Engineer: The target is a VanZ-like domain-containing protein from Treponema: MISEKFVTYSMRCMSIGIAVAIFLLSAQSKLPIPPSISFPGLDKLLHACAFSGLAFALSFWFSADAWSAKPLKYAMFVCCIAACYGVSDEIHQIFVPGRDASIYDWFADCTGAVLAVTFRVGLMKFRSR

The starting design is an antibody Fv: VH: QVQLVQSGAEVKKPGASVKVSCKASGYTKINYQINWVRQAPGQGLEWMGWILNLPGLTDYAQKVQGRVTMTADTSTSTAYMDLRSLRSDDTAVYYCARTRSYYGYSIMDVWGQGTTVTVSS VL: DIVMTQTPLSLSVTPGQPASISCKSSQSLLHYGYPGNLYWYLQKPGQPPQLLIYEGIMRFSGVPDRFSGSGSGTDFTLKISRVEAEDVGIYYCMQDKELPPTFGQGTKVEIK

Modelled complex:
């Protein structure tokens, strides 16, 4: 049995955990995956996936009623928070040996966040019909 | 493309110091990592240390710790390696090499032409 | 420090024939359980080193496909399927699993 409060607090905790995981992975010089399966877009895909997870979990810091009443407003809030975290992540990478800061990583972060909030809005509309 | 151009050959006496420069061109980024690697005549490669130009973080090989200072001038895109208290076994070709991320992995892909430092008694 | 040991130290090869260079590390270079943290460089006469292979097995951009890296853990091999005159020089393996990065002694490859 999963209560609405349990889901909300679990997702809020997950947002913090994902943010910490992004920081810790960005502190490492190399990807924790086999280089033989790496391809020229994998890093961007990982950024988009990580920031989709972050943004989706962040969306639970605003109530379901808030999302239903003003979905665009809260989508922009969540995307802004994720985008700012993405900038801080790129700045952090300047200090990490073997890492490069890249505006294209930030574009991937933003894309992931937009996909997540779009999914959140769609989920709310489906449930309210 | 990125190129690293180093300062010219130097001849020094034991006890003197040498400062080798490494100028980067073709960079599109303001941050970079420069390694210093030396090669004694007829010998292999020996890593000496690296510098991150922003914020000026360094790490030195234990063998040269205390005698080496690595600096960078971001406005001129130039890294410097200052080796003091020179000994005859410091005679080597000194290379700078940048480290960058390549599909999520660190590589030293661009090397300078090398600077010959001769320490003769 | 991690000691890198190359064999052979010198190799004379007839043009068009294969060559194989071994590199052994004193410690495992595994990266999260798979091959990595190893690099192959070629230093042609009078030139700085140039990168051939990164992470043990990956060919760097612009490197001919006759070069291949293999191995894992402590044992790594660079193979040249058909040695050409331009492949002459000294080959080095390097690890970056821990500071300081360390190089093998080098393998001199010559054409007979």
């Amino acid at each position: 049995m999963i209560s609405e409060k349990f889901v909300t607090y679990s997702m809020r905790c997950m947002s913090i955990g994902i943010a910490v995981a992004i920081f810790l992975l960005s502190a490492q010089s190399k990807l924790p995956i086999p280089p033989s399966i790496s391809f020229p877009g994998l890093d961007k895909l990982l950024h988009a996936c990580a920031f989709s997870g972050l943004a989706f979990a962040l969306s639970f810091w605003f109530s379901a009623d808030a999302w239903s009443a003003k979905p665009l407003k809260y989508a922009m809030f969540v995307c802004c928070i994720a985008a700012c975290y993405g900038v801080s992540d790129e700045i952090h990478q300047i200090f990490v040996p073997g890492r490069d800061a890249s505006i294209y990583d930030w574009f991937a972060d933003c894309t992931g966040a937009v996909l997540a909030v779009t999914f959140r809005v769609g989920l709310m509309k489906f449930r309210s019909r | 493309q990125v190129q690293l151009v180093q300062s010219g050959a130097e001849v020094k006496k034991p006890g003197a110091s040498v400062k080798v420069s490494c100028k980067a061109s073709g960079y599109t980024k303001i941050n970079y990592q420069i390694n210093w690697v030396r090669q004694a005549p007829g010998q292999g490669l020996e890593w000496m240390g690296w510098i991150l130009n922003l914020p000026g973080l360094t790490d030195y090989a234990q063998k040269v710790q205390g005698r080496v200072t690595m600096t960078a001038d971001t406005s001129t895109s130039t890294a410097y390696m200052d080796l003091r208290s020179l000994r005859s076994d410091d005679t080597a070709v000194y290379y700078c090499a940048r480290t960058r991320s390549y599909y999520g992995y660190s590589i030293m892909d661009v090397w300078g032409q090398g600077t010959t430092v001769t320490v003769s008694s | 420090d991690i000691v890198m040991t190359q064999t052979p130290l010198s190799l004379s090869v007839t043009p068009g024939q294969p060559a194989s260079i071994s590199c052994k590390s004193s410690q495992s270079l595994l990266h999260y359980g798979y091959p990595g943290n190893l690099y192959w460089y070629l230093q042609k006469p009078g030139q700085p080193p140039q990168l051939l292979i990164y992470e043990g097995i990956m060919r760097f951009s612009g490197v001919p496909d006759r070069f291949s890296g293999s191995g894992s853990g402590t044992d790594f091999t660079l193979k040249i399927s058909r040695v050409e005159a331009e492949d002459v020089g000294i080959y080095y393996c390097m690890q970056d699993k821990e500071l300081p990065p360390t190089f093998g002694q080098g393998t001199k490859v010559e054409i007979k």

How does it sit?

Analyst: All structures and binding outcomes here are computed, not measured. H: and L: mark the binder's heavy and light chains, each numbered sequentially; unprefixed residues are the target's.

Target Lys30 forms salt bridges with L:Glu55 and L:Asp96 and hydrogen bonds with L:Asn37 and L:Tyr39. CDR-H3 and the light chain hold the adjoining loop, Leu31 to Pro35, while the heavy chain also covers a second patch, Ile94 to Asp100.

Engineer: H:Lys29 has a salt bridge to Asp100, and L:Pro101 has no steady target contact. Does H:K29Y + L:P101Y impair binding?

Analyst: Yes, predicted binding is impaired, and no reliable pose emerges. Losing the charge pair or reshaping CDR-L3 could be responsible. The starting design remains the parent sequence, the best so far.

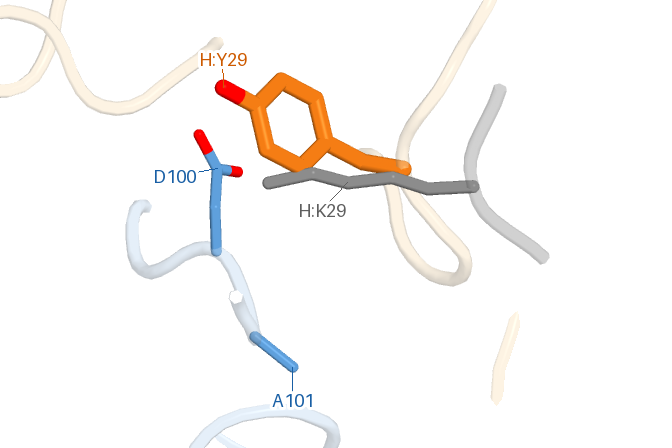
H:K29Y near target Asp100 and Ala101, with the old side chain gray, the new one orange and target residues blue. Dashes in these pictures mark polar contacts in a single prediction; some don't hold up in repeat predictions, and the text doesn't count them.

Engineer: H:K29S + H:Y105F replaces that lysine and a tyrosine that rests against Lys30, Leu31 and Pro35 and hydrogen-bonds to the Ile33 backbone. Where does this candidate stand?

Analyst: Ahead in predicted binding, so it becomes the parent sequence. H:Ser29 only grazes Asp100 and Ala101, while H:Phe105 lies against Lys30, Ile33 and Pro35. The salt bridge appears dispensable, and a plain ring may suit this largely nonpolar loop, though neither change is isolated.

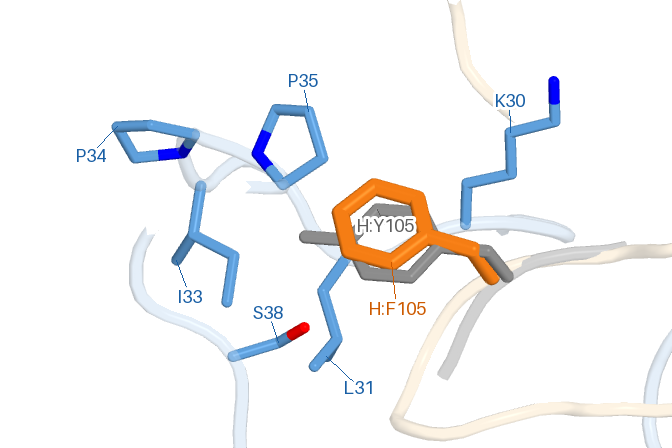
H:Y105F beside target Lys30, Ile33 and Pro35.

Engineer: H:F105Y + L:Y34G alters that ring and removes another, which covers Ile33 and Pro34. Does it outperform the parent sequence?

Analyst: No, it is predicted to underperform badly, with no dependable placement. Glycine probably gives up packing and loosens CDR-L1, and the restored hydroxyl may also cost something.

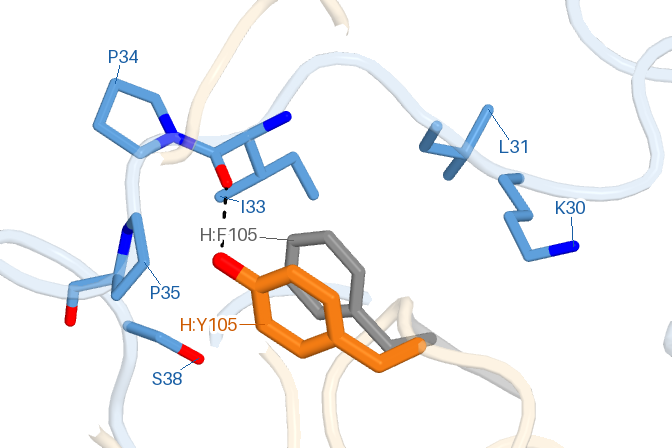
H:F105Y with target Lys30, Ile33 and Pro35.

Engineer: What's the verdict on H:G104Y + L:Y34A? It replaces the same light-chain tyrosine, plus a glycine bonded backbone to backbone with Leu31.

Analyst: Unfavorable: much weaker predicted binding. H:Tyr104 reaches Leu31, Ile33, Leu42, Asp43 and Leu46, but L:Ala34 keeps only Pro34, and H:Phe105 loses Lys30 and Ile33. The added contacts seem not to repay the disturbed grip on the loop.

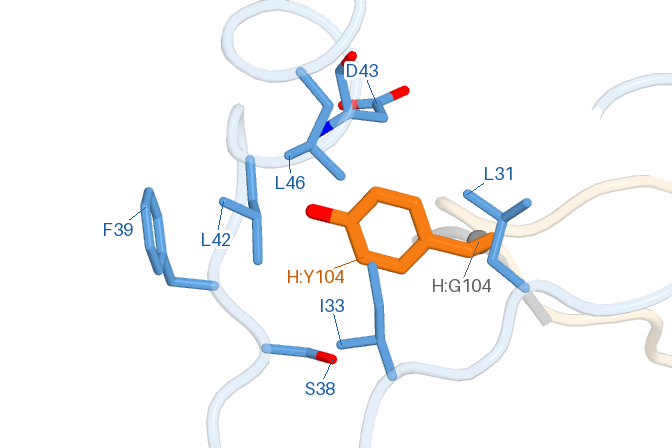
H:G104Y among target Leu31, Ile33, Leu42, Asp43 and Leu46.

Engineer: H:Phe105 and L:His31 both touch Lys30, and the histidine hydrogen-bonds to the Leu31 backbone. Does H:F105Y + L:H31Y impair binding?

Analyst: Yes, severely, in the prediction. L:Tyr31 bonds to the Lys30 backbone instead, and H:Tyr105 leaves its site, merely brushing Ser29 and Pro97. The larger side chains may force a different fit around Lys30.

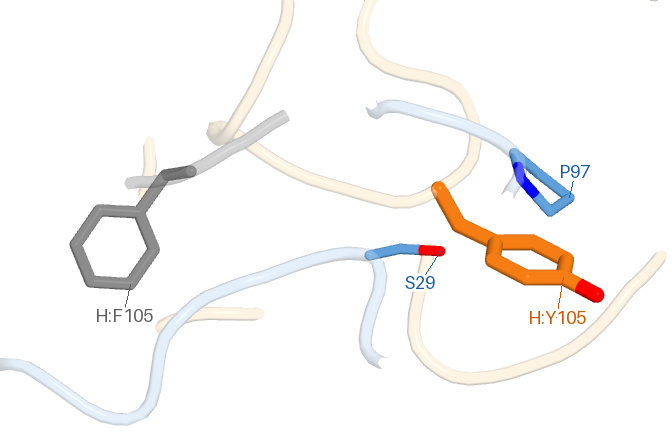
H:F105Y near target Ser29 and Pro97, with the old binder laid onto the new pose.

Engineer: H:Thr99 skims Gly98, and H:Arg100 skims Gly98 and Asp100. Where does H:T99P + H:R100L stand?

Analyst: Far behind the parent sequence in modelled binding, with its pose unresolved. Such faint contacts hardly explain that; proline may distort the base of CDR-H3.

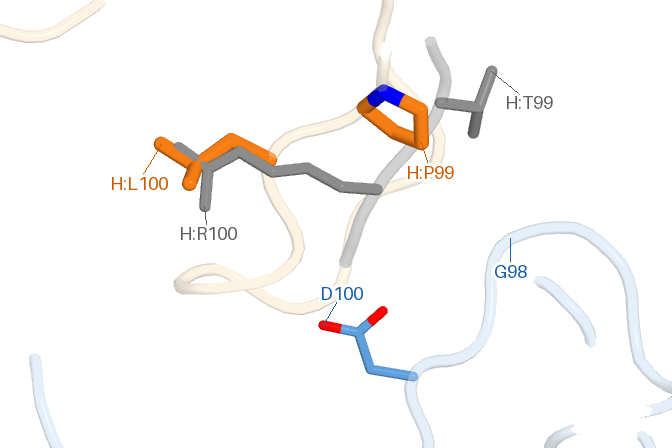
H:T99P + H:R100L near target Gly98 and Asp100.

Engineer: H:R100T + H:Y103L replaces that arginine and a tyrosine lying on Phe39 and Pro40. Does this candidate outperform the parent sequence?

Analyst: Yes, it is predicted to, and both changes carry forward. H:Thr100 hydrogen-bonds to Asp100, while H:Leu103 keeps Pro40 and bonds to Ser38 through its own backbone. A short, well-placed polar group may serve Asp100 better than a long charged one that scarcely engages it.

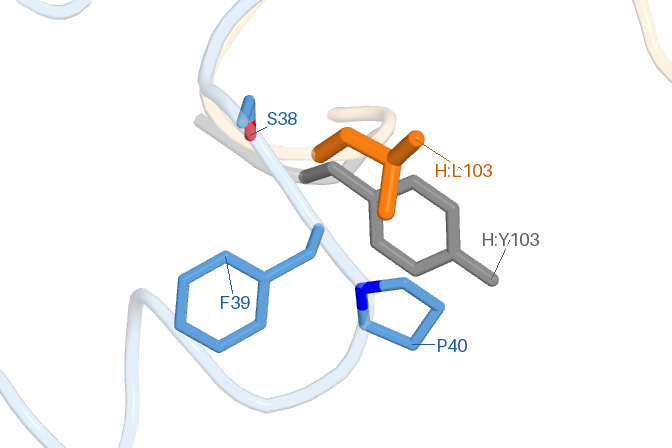
H:Y103L beside target Ser38, Phe39 and Pro40.

Engineer: H:Pro55 sits against Ile94 and Phe95, and H:Phe105 against Lys30, Ile33 and Pro35. What's the verdict on H:P55I + H:F105Y?

Analyst: Unfavorable: computed binding is much weaker. H:Ile55 retains only Phe95, and H:Leu52 loses Pro97. H:Tyr105 trades packing against Ile33 for a hydrogen bond to its backbone and contact with Leu31. Poorer nonpolar fit at either patch could account for the drop.

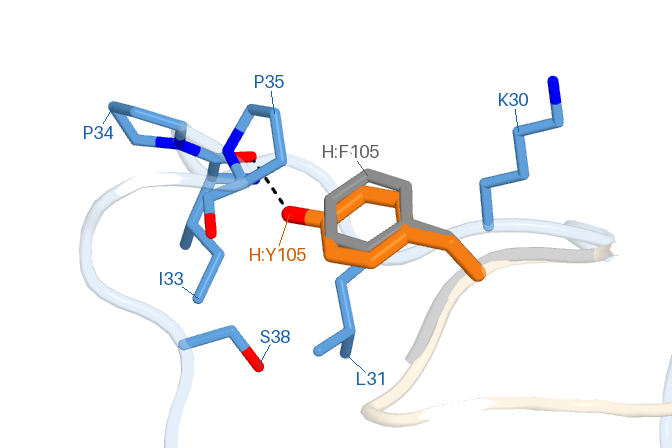
H:F105Y with target Lys30, Leu31, Ile33 and Pro35.

Engineer: H:Leu54 touches Ile94, while L:His31 holds Lys30 and the Leu31 backbone. Does H:L54W + L:H31M impair binding?

Analyst: Yes, predicted binding is greatly impaired, and the placement is uncertain. Methionine cannot reproduce histidine's hydrogen bond, and tryptophan may be too bulky beside Ile94.

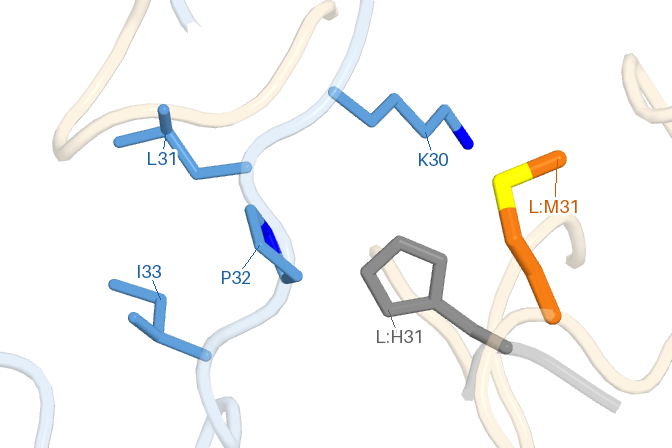
L:H31M beside target Lys30 through Ile33.

Engineer: In the parent sequence, H:Ser29 now hydrogen-bonds to the Ala101 backbone, and H:Thr100 to Asp100. Where does H:S29Y + H:T100R stand?

Analyst: Far behind, by prediction. H:Tyr29 leans on Asp100, and H:Arg100 makes only glancing contact with Gly98 and Asp100. Both hydrogen bonds disappear, which suggests that bulk and opposite charge do not replace precise polar contacts here.

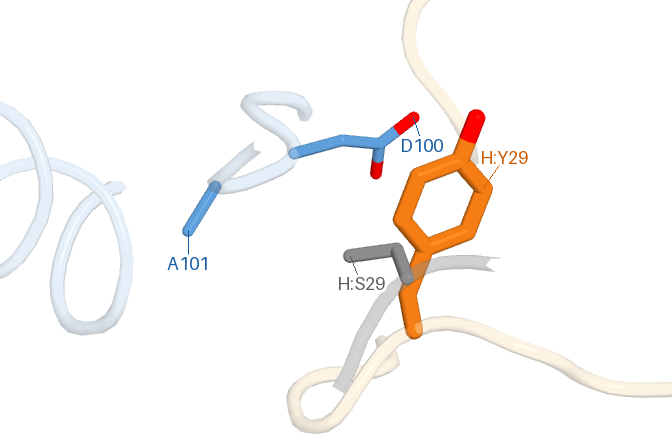
H:S29Y near target Asp100 and Ala101.

Engineer: H:P55I + L:Y34G replaces the proline on Ile94 and Phe95 and the tyrosine on Ile33 and Pro34. Does it outperform the parent sequence?

Analyst: No, it is expected to bind far more weakly, and it has no trustworthy pose. Each change removes a ring from a nonpolar surface, plausibly loosening both patches at once.

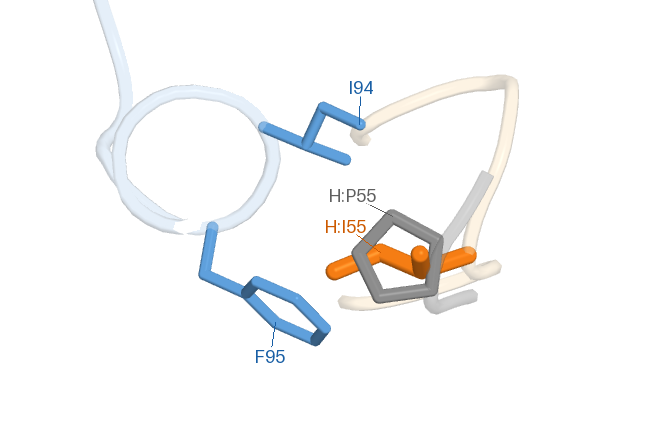
H:P55I beside target Ile94 and Phe95.

Engineer: H:Leu103 contacts Ser38 and Pro40, while H:Ser106 hardly reaches Ser29, Lys30 and Gly98. What's the verdict on H:L103G + H:S106H?

Analyst: Favorable: stronger predicted binding, making this the parent sequence. H:His106 packs against Ser29, Lys30 and Gly98, spanning both patches. H:Gly103 keeps the backbone bond to Ser38, and H:Ser101 gains bonds to the Gly98 and Asp100 backbones, although some heavy-chain packing around Phe95 and Pro97 goes. Histidine probably fills a gap, and glycine may let the loop settle.

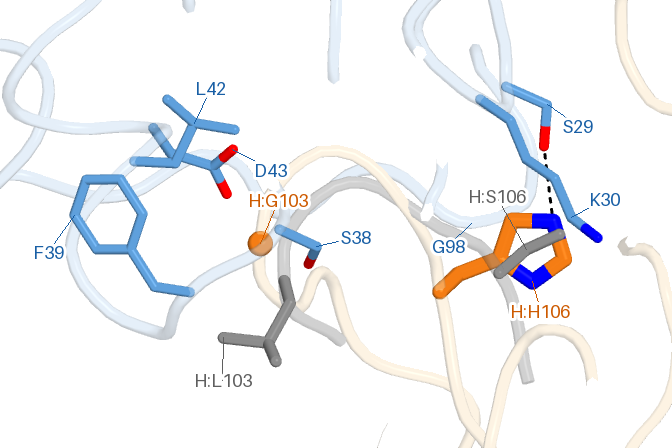
H:L103G + H:S106H with target Ser29, Lys30, Ser38 and Gly98.

Engineer: H:F105H + H:H106Y replaces that bridging histidine and the phenylalanine, now against Lys30, Ile33, Pro35 and Ser38. Does it impair binding?

Analyst: Yes, modelled binding falls sharply, leaving no clear pose. H:His105 may be too polar for Ile33 and Pro35, or H:Tyr106 too large for the space between the patches.

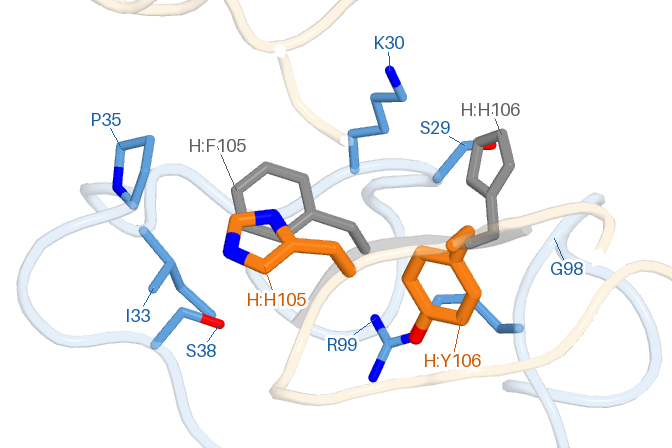
H:F105H + H:H106Y among target Ser29, Lys30, Ile33, Pro35 and Gly98.

Engineer: H:Gly103 bonds to Ser38, and L:Tyr34 now rests on Pro34 and Pro35. Where does H:G103M + L:Y34K stand?

Analyst: Far behind the parent sequence in predicted binding, without a convincing placement. Aromatic rings stack well on prolines, so a flexible, charged lysine is likely a poor substitute. Methionine's share is unclear.

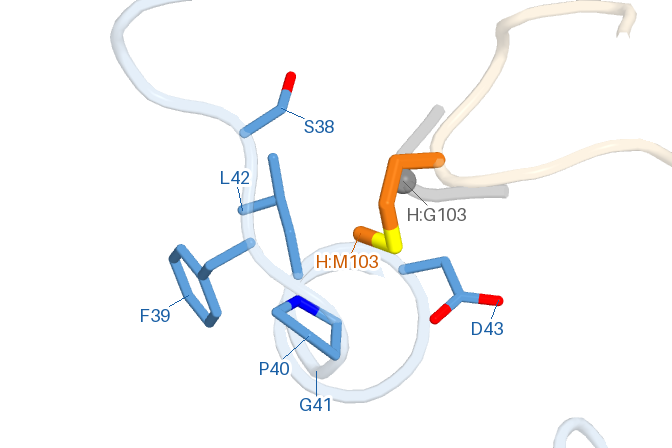
H:G103M beside target Ser38 through Asp43.

Engineer: H:Asn31 touches Ile94 and hydrogen-bonds to the Arg99 and Ala101 backbones, and H:Thr100 bonds to Asp100. Does H:N31L + H:T100R outperform the parent sequence?

Analyst: No, it underperforms by a wide predicted margin, and its contacts cannot be assigned reliably. Leucine lacks asparagine's amide, so together the changes probably dismantle the polar network around Asp100.

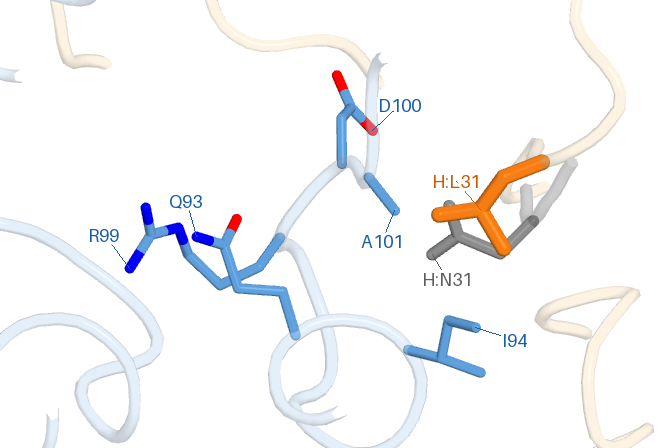
H:N31L near target Ile94, Arg99, Asp100 and Ala101.

Engineer: H:Ser29 now only brushes Asp100 and Ala101, while H:Phe105 holds Lys30, Ile33, Pro35 and Ser38. What's the verdict on H:S29Y + H:F105Y?

Analyst: Unfavorable: much weaker computed binding. H:Tyr29 grazes Asp100, and H:Tyr105 keeps the packing and adds a bond to the Ile33 backbone. H:Ile30 loses Ile94, but the contacts do not explain so large a drop.

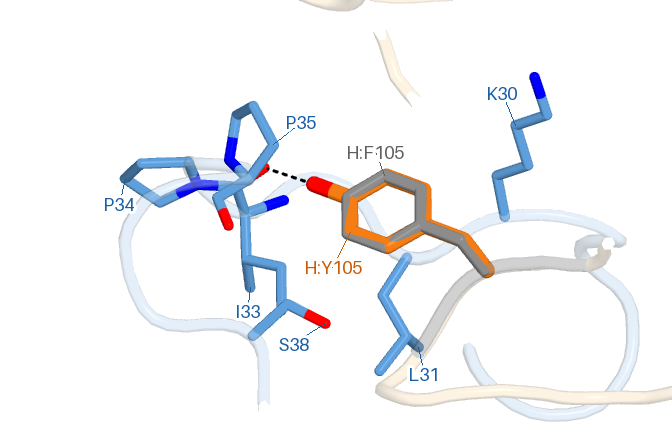
H:F105Y beside target Lys30, Ile33, Pro35 and Ser38.

Engineer: H:N31E + H:G103A replaces the asparagine bonded to Arg99 and Ala101 and the glycine bonded to Ser38. Does it impair binding?

Analyst: Yes, predicted binding is impaired. H:Ala103 keeps its bond and adds packing with Ser38 and Phe39. H:Glu31 retains Ile94 and Ala101 but loses the Arg99 bond and brings a negative charge close to Asp100. Repulsion plausibly outweighs the added packing.

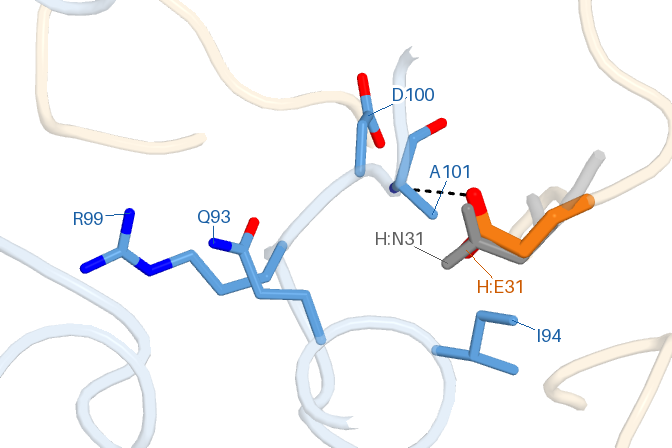
H:N31E near target Ile94, Arg99, Asp100 and Ala101.

Engineer: Which design comes out best overall?

Analyst: The one carrying H:K29S + H:R100T + H:Y103G + H:Y105F + H:S106H. It is predicted to bind far better than the start, with a confidently modelled interface. Its sequence is: VH: QVQLVQSGAEVKKPGASVKVSCKASGYTSINYQINWVRQAPGQGLEWMGWILNLPGLTDYAQKVQGRVTMTADTSTSTAYMDLRSLRSDDTAVYYCARTTSYGGFHIMDVWGQGTTVTVSS VL: DIVMTQTPLSLSVTPGQPASISCKSSQSLLHYGYPGNLYWYLQKPGQPPQLLIYEGIMRFSGVPDRFSGSGSGTDFTLKISRVEAEDVGIYYCMQDKELPPTFGQGTKVEIK

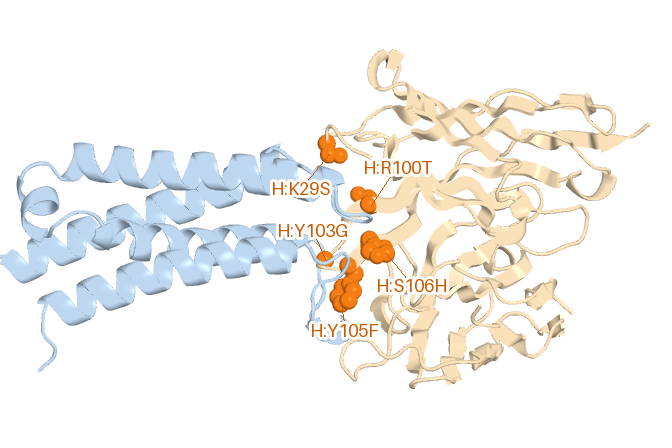
The whole final complex, with the target pale blue, the binder pale orange and side chains that differ from the start as orange spheres.

Engineer: What does this target want from a binder?

Analyst: Changes come in pairs throughout, so single-position preferences are inferences. The predictions favor surrounding Lys30 with the acids L:Glu55 and L:Asp96 and the polar side chains of L:His31, L:Asn37 and L:Tyr39. Along Ile33 to Pro35, they favor aromatic packing from H:Phe105 and L:Tyr34. H:His106 links the two patches, while H:Gly103 and H:Gly104 bind through their backbones.

At the second patch, they favor nonpolar cover for Ile94, Phe95 and Pro97 from H:Trp50, H:Leu52, H:Leu54 and H:Pro55. Around Asp100, they favor small, neutral, polar residues: H:Ser29, H:Asn31, H:Thr100 and H:Ser101.

They disfavor bulky or acidic replacements near Asp100, removing the L:Tyr34 ring, and replacing L:His31 or H:Pro55. Every candidate that makes H:Phe105 more polar also fares much worse in predicted binding, even when it gains a hydrogen bond.